The starting design was an 81-residue minibinder that laid two helices against a helical stretch of its target, a phage protein. Nothing here was measured at the bench: the structures and the effects of substitutions were all predicted by computer.

Target sequence: MNKRIKKKWSRIERLENKVAQLTAENILLTDALRNHADNIRDLDDIVKRNAQATNSRFDKLEKQVANGNTKKPFWKR

Starting design: SKKILLKQIVELTEKQKKIFKSMVEEIDKRGKKLLKAIKSGKGAGIAFAIYMNWFKNTIKTMFILDDIFDKKLEKLLKKLS

A model of the two together, with the target as the first chain:
């Protein structure tokens, strides 16, 4: 295999490695975002169960979160 | 060619990385503000409402973008096969 062909294959291999690296990083970032969503849903559930004194604040929060008037928050699923 | 397609995939995944990394960083920043408000007790309910509304919209945007990037990536990968 001559030097030009070998150099071309090295660049392709470098690009393939970069694709694999970026894909793995994007999976980790997506997982981090999903973990945040789960943690916030758990926190919201705890606050709703424990907060009689903040009941009017919860009614206000639900109205503000339902600001599109047609969509439910992901934590009410 | 394979090289051109791989460069396009790198560009697409770099764009996705920048956007999602920015989302994670903003979640951390706003989460720290919310925790500070909760610990002080000053405006904690209002801070929580603002954070939850922003966070819900941010996660909705993330799911939409994830689907868009997946579809674009699938098209490029099919061209490589």
């Amino acid at each position: 295999m001559n030097k030009r062909i070998k150099k071309k294959w090295s660049r392709i291999e470098r690009l393939e490695n970069k694709v694999a690296q970026l894909t793995a990083e994007n999976i980790l970032l997506t997982d981090a975002l999903r973990n945040h969503a789960d943690n916030i849903r758990d926190l919201d559930d705890i606050v709703k169960r424990n907060a009689q004194a903040t009941n009017s604040r919860f009614d206000k929060l639900e109205k503000q979160v339902a600001n599109g008037n047609t969509k439910k928050p992901f934590w009410k699923r | 060619s394979k090289k051109i397609l791989l460069k396009q995939i790198v560009e697409l995944t770099e764009k996705q990385k920048k956007i999602f990394k920015s989302m994670v960083e903003e979640i951390d920043k706003r989460g720290k503000k919310l925790l500070k408000a909760i610990k002080s007790g000053k405006g904690a309910g209002i801070a929580f409402a603002i954070y939850m509304n922003w966070f819900k919209n941010t996660i909705k945007t993330m799911f939409i973008l994830d689907d868009i990037f997946d579809k674009k990536l699938e098209k490029l990968l099919k061209k490589l096969s």

The binder's first helix ran along a nonpolar stripe of the target, from Ile12 through Leu15, Val19, Leu22 and Leu29 to Leu33. Beside this stripe, binder Lys2, Glu14 and Lys17 formed salt bridges with target Glu16, Lys18 and Glu25, respectively. The second helix lay mainly over the target between Leu33 and Asp44. Each mutant was made from, and compared with, the best design so far, here called the working design.

Changing binder valine 10 to lysine was computed to be unfavorable. The valine had rested against target Lys18, and the mutant could not be placed on the target with confidence. Repulsion between the lysines may have contributed in this background, but there was no reliable structure to show it.

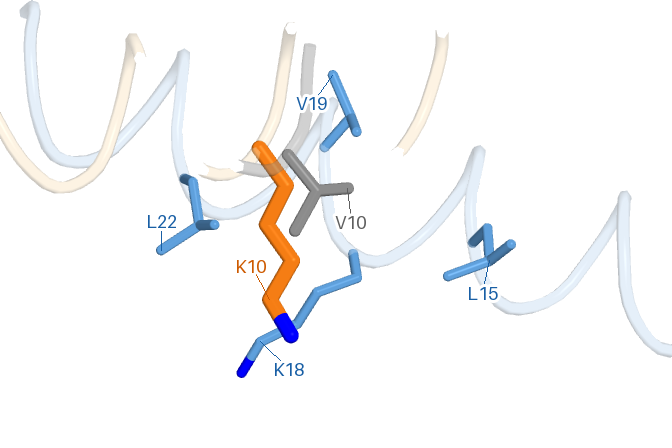
Valine 10 to lysine near target Leu15, Lys18, Val19 and Leu22, with the old side chain in gray, the new in orange and target residues in blue. In every panel, a dashed line is a polar contact in that particular model; some don't hold up in repeat predictions, and the text doesn't count them.

Predicted affinity fell when isoleucine 27 to phenylalanine was combined with aspartate 28 to threonine. Binder Ile27 had packed against target His36, which Asp28 only grazed. The mutant's binding position was uncertain, so neither substitution could be singled out.

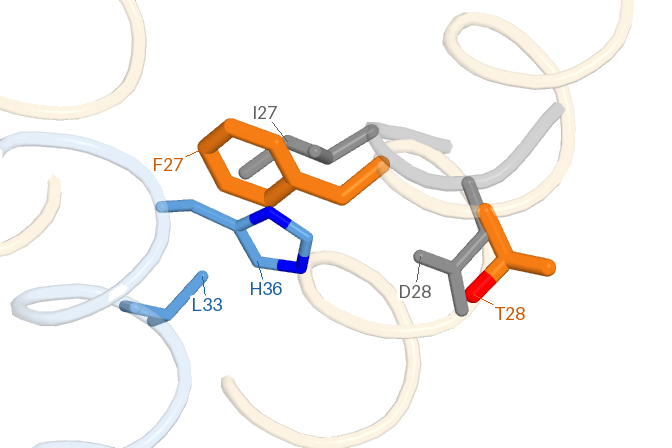
Isoleucine 27 to phenylalanine and aspartate 28 to threonine, with target Leu33 and His36.

Aspartate 28 to threonine alone left the design less likely to bind, by the model, and again no dependable complex emerged. The marginal contact with target His36 did not explain this. Threonine's branched side chain is often awkward in a helix, so the effect may have arisen within the binder.

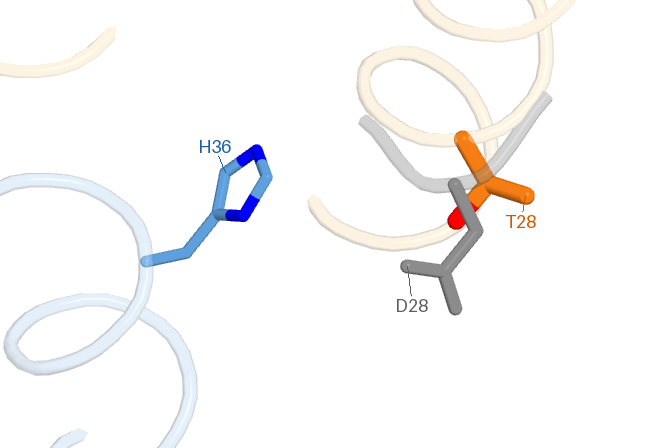
Aspartate 28 to threonine beside target His36.

Lysine 3 to glutamate, together with isoleucine 59 to asparagine, raised predicted affinity. Binder Lys3 had held a positive charge close to target Arg11, whereas Glu3 packed against that arginine and formed a salt bridge. Asn59 only brushed target Ala37, where the isoleucine had packed, and binder Gln16 and Lys17 lost their hydrogen bonds to target Asn26. Turning repulsion into attraction was the likelier source of the gain, although neither substitution was made alone. Both entered the working design.

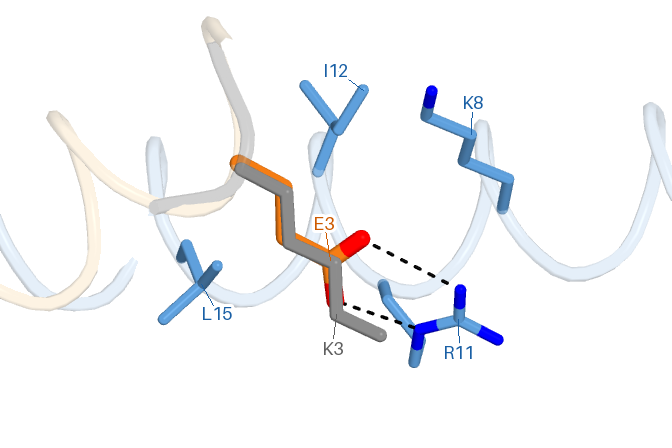
Lysine 3 to glutamate among target Lys8, Arg11, Ile12 and Leu15.

Methionine 62 to phenylalanine was expected to enhance affinity greatly. In the working design the methionine had no lasting contact with the target, but the ring lay against target Thr30, Leu33 and Arg34. The hydrogen bonds from binder Gln16 and Lys17 to target Asn26 also returned. A broad, rigid side chain on the second helix probably filled this space better and helped seat the first helix too. Phe62 was kept.

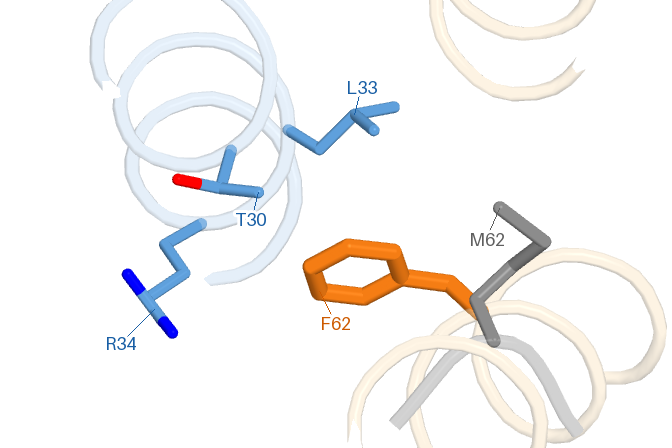
Methionine 62 to phenylalanine, with target Thr30, Leu33 and Arg34.

With glutamate 3 to glutamine, predicted affinity fell. The salt bridge to target Arg11 disappeared, leaving only glancing contacts with that residue and with target Lys8, Ile12 and Leu15. Because glutamine is close to glutamate in size but neutral, the comparison suggested that the charge itself mattered.

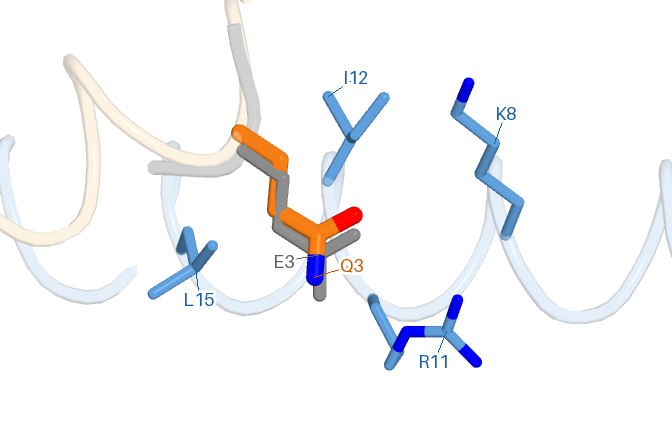
Glutamate 3 to glutamine near target Lys8, Arg11, Ile12 and Leu15.

Glutamine 16 to histidine was computed to be strongly unfavorable. Histidine retained a hydrogen bond to target Asn26 but lacked the glutamine's packing against it. Elsewhere, binder Lys17 lost its backbone hydrogen bond to Asn26, and binder Lys21 and Phe62 came away from target Leu29 and Arg34, respectively. The less flexible ring may have made its bond only by shifting the surrounding interface.

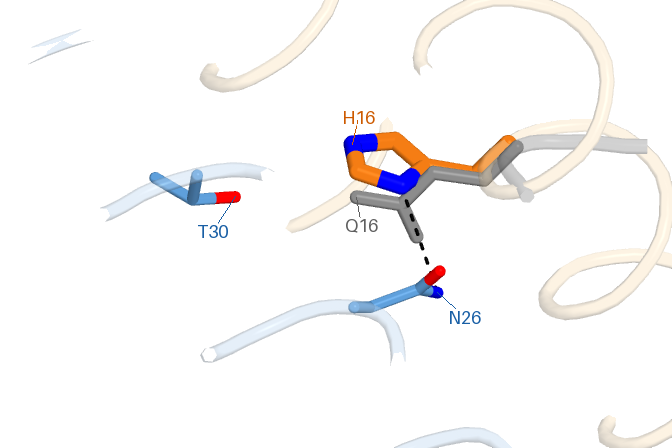
Glutamine 16 to histidine beside target Asn26 and Thr30.

The mutant carrying valine 10 to methionine was less likely to bind, by the model. Methionine kept the contact with target Lys18 and also reached target Leu15 and Val19. These added contacts did not account for the decline, and Val10 stayed.

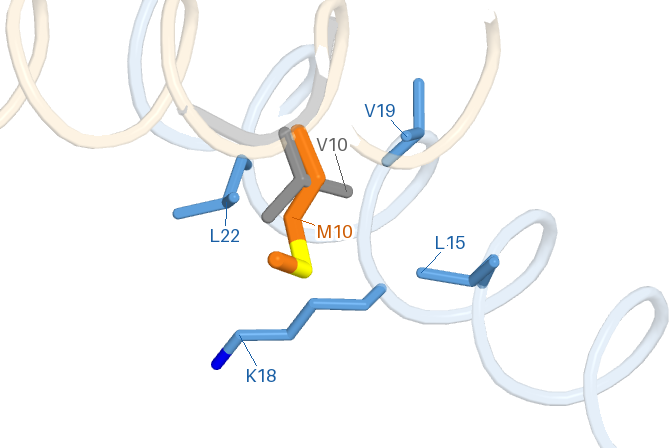
Valine 10 to methionine, with target Leu15, Lys18, Val19 and Leu22.

Pairing lysine 2 to asparagine with methionine 52 to arginine lowered predicted affinity sharply. Binder Lys2 had packed against target Ile12 and formed a salt bridge with target Glu16, and the shorter, neutral asparagine did neither. Arg52 made a salt bridge to target Asp44 in place of the methionine's packing against Ile40 and Asp44. Binder Phe48 gained contact with Asp44, but binder Met23 left target Leu33, and binder Tyr51 lost its hydrogen bond to target His36. Either substitution could have contributed.

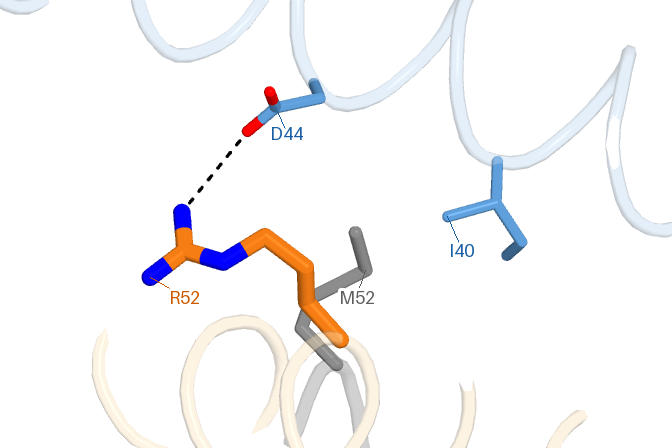
Methionine 52 to arginine near target Ile40 and Asp44.

On its own, methionine 52 to lysine was expected to reduce affinity. Lysine both packed against target Asp44 and formed a salt bridge with it, but like arginine it gave up target Ile40. Covering that nonpolar side chain was apparently worth more than an ion pair, whose partners must shed some bound water in order to meet.

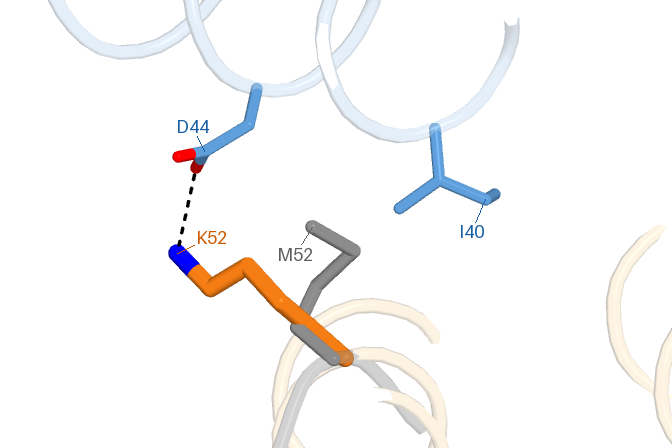
Methionine 52 to lysine near target Ile40 and Asp44.

Lysine 7 to methionine left predicted affinity about the same and was not adopted. Both side chains lay against target Leu15, suggesting that the hydrocarbon portion of lysine already supplied what this contact needed.

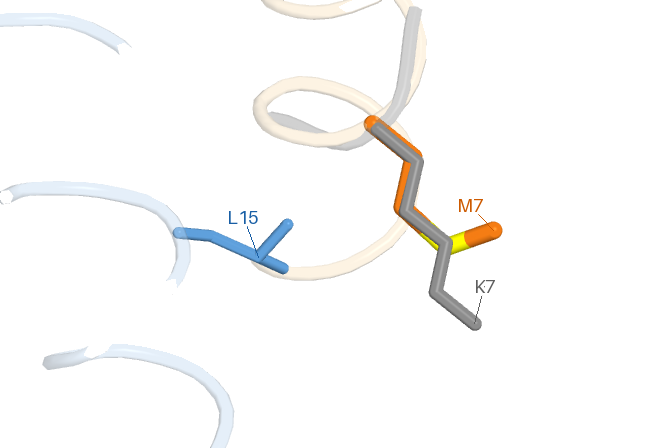
Lysine 7 to methionine beside target Leu15.

Methionine 23 to leucine was computed to be neutral. One nonpolar side chain replaced another of similar size against target Leu33, and the working design retained Met23.

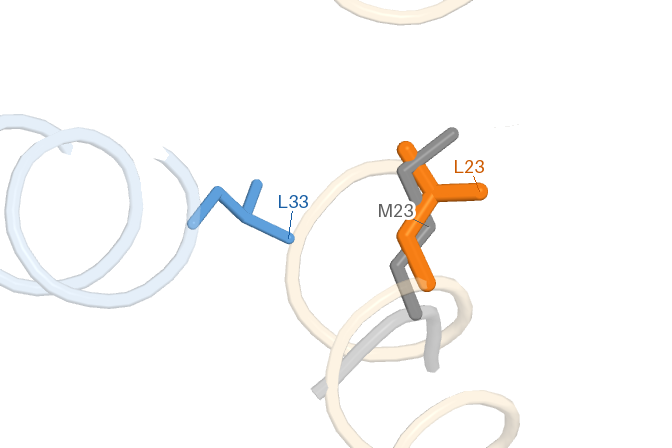
Methionine 23 to leucine beside target Leu33.

Phenylalanine 55 to serine made the design more likely to bind, by the model. The ring had covered target His36, Ala37 and Ile40, while serine hydrogen-bonded to His36 and still touched Ile40. Further along the helix, binder Met52 took over the contact with target Leu43 from Phe48, and binder Lys56 gained packing and a salt bridge with target Asp44. The smaller residue may have let this part of the helix settle into a better fit. Ser55 was carried forward.

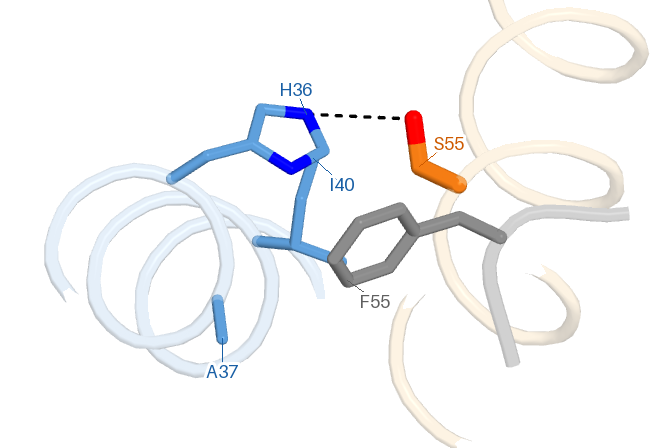
Phenylalanine 55 to serine, with target His36, Ala37 and Ile40.

Valine 10 to phenylalanine was expected to have little effect on affinity. The ring extended the contact from target Lys18 to Leu15 and Leu22. Binder Lys17 replaced Glu14 against Leu22, and binder Phe20 lost touch with target Thr30. Gains and losses may have cancelled, and the valine remained.

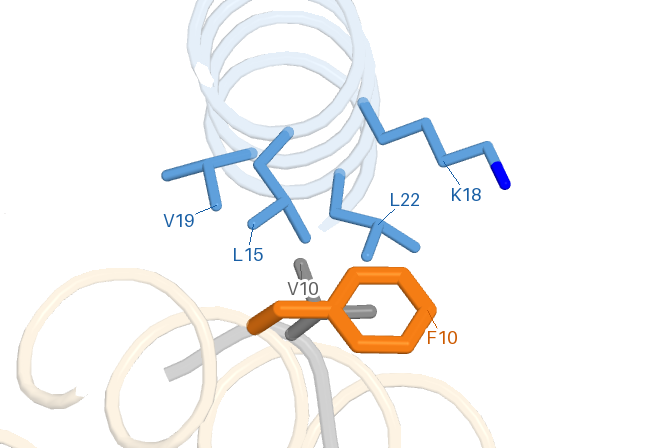
Valine 10 to phenylalanine among target Leu15, Lys18, Val19 and Leu22.

Predicted affinity held steady when isoleucine 27 to glutamine accompanied lysine 56 to arginine. Gln27 preserved the packing against target His36 and added a hydrogen bond, but binder Ser55 lost its own bond to that histidine. Arg56 kept the salt bridge to target Asp44 without the lysine's packing. The mutant seemed to exchange comparable interactions, and neither substitution was kept.

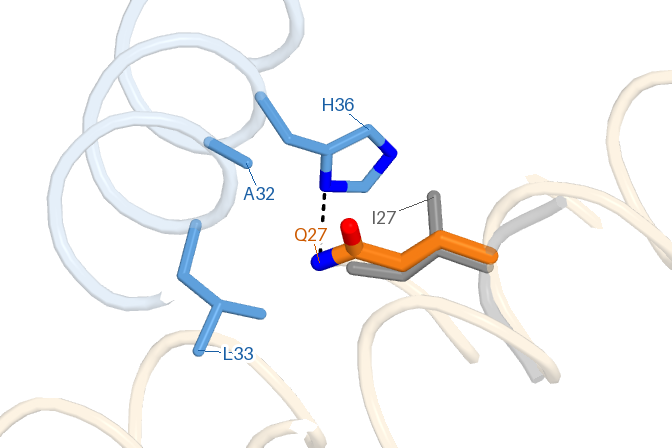
Isoleucine 27 to glutamine near target Ala32, Leu33 and His36.

Valine 10 to lysine with threonine 13 to leucine was computed to make little difference, and the working design was unchanged. Lys10 packed against target Leu15 as well as Lys18. Leu13 reached target Val19 while retaining the threonine's contact with Leu22 and its backbone hydrogen bond to Asn26. Lysine at position 10 was thus tolerated here, unlike in the starting design. Leu13 may have compensated, or the substitutions already adopted may have made the interface more forgiving.

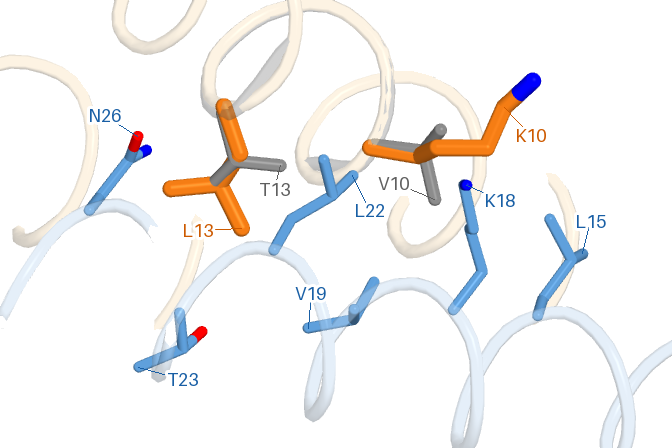
Valine 10 to lysine and threonine 13 to leucine, with target Leu15, Lys18, Val19, Leu22, Thr23 and Asn26.

After asparagine 59 to valine, the design was about as likely to bind as before, by the model. Binder Asn59 had by now come to pack against target Ala37 and hydrogen-bond to target His36. Valine kept only the packing, which suggested that this hydrogen bond added little. Asn59 stayed.

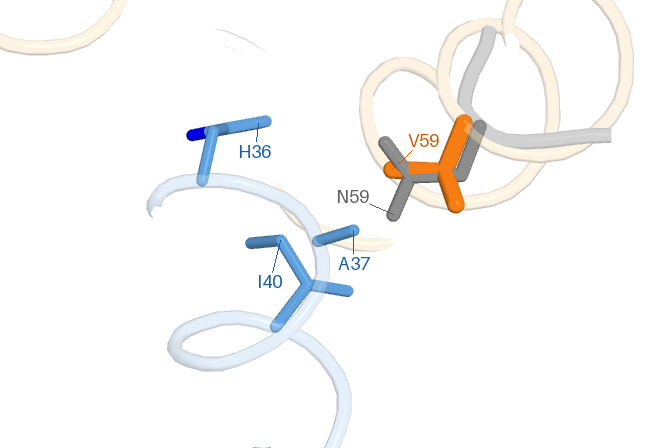
Asparagine 59 to valine near target His36, Ala37 and Ile40.

The best design overall combined lysine 3 to glutamate, phenylalanine 55 to serine, isoleucine 59 to asparagine and methionine 62 to phenylalanine. Its interface was modelled with confidence, and its predicted affinity was far above that of the starting design.

Final design: SKEILLKQIVELTEKQKKIFKSMVEEIDKRGKKLLKAIKSGKGAGIAFAIYMNWSKNTNKTFFILDDIFDKKLEKLLKKLS

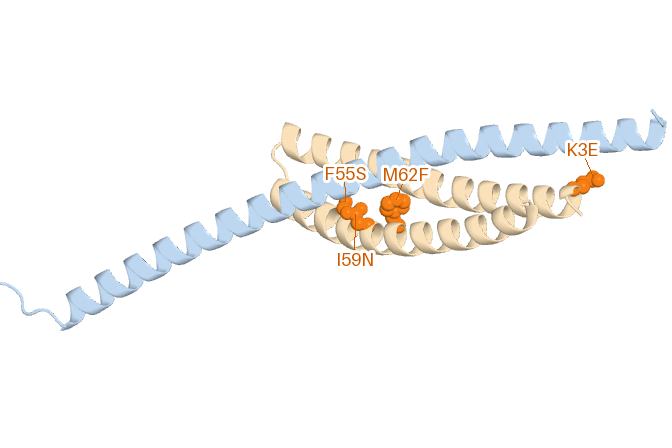
The final complex, with the target in pale blue, the binder in pale orange and the side chains that differ from the start as orange spheres.

The predictions favored a binder that covered the target's nonpolar stripe and complemented the charges beside it. On the binder's first helix, this meant a negative charge at position 3 facing target Arg11, glutamine at 16 to pack and hydrogen-bond with target Asn26, and probably lysine at 2 facing target Glu16. Binder Leu6, Ile9, Phe20 and Val24 lined the stripe, though they were never varied. On the second helix, the predictions favored an aromatic ring at 62 against target Thr30, Leu33 and Arg34, a nonpolar side chain at 52 over target Ile40, and a small polar one at 55 beside target His36.

Binder positions 7, 23 and 59 accepted alternatives that preserved their packing, while nothing tried at 10 improved on valine. By the same predictions, the choices to avoid were a neutral or positive residue at 3, histidine at 16, threonine at 28, a bulky ring at 55, and a salt bridge at 52 gained at the expense of nonpolar packing.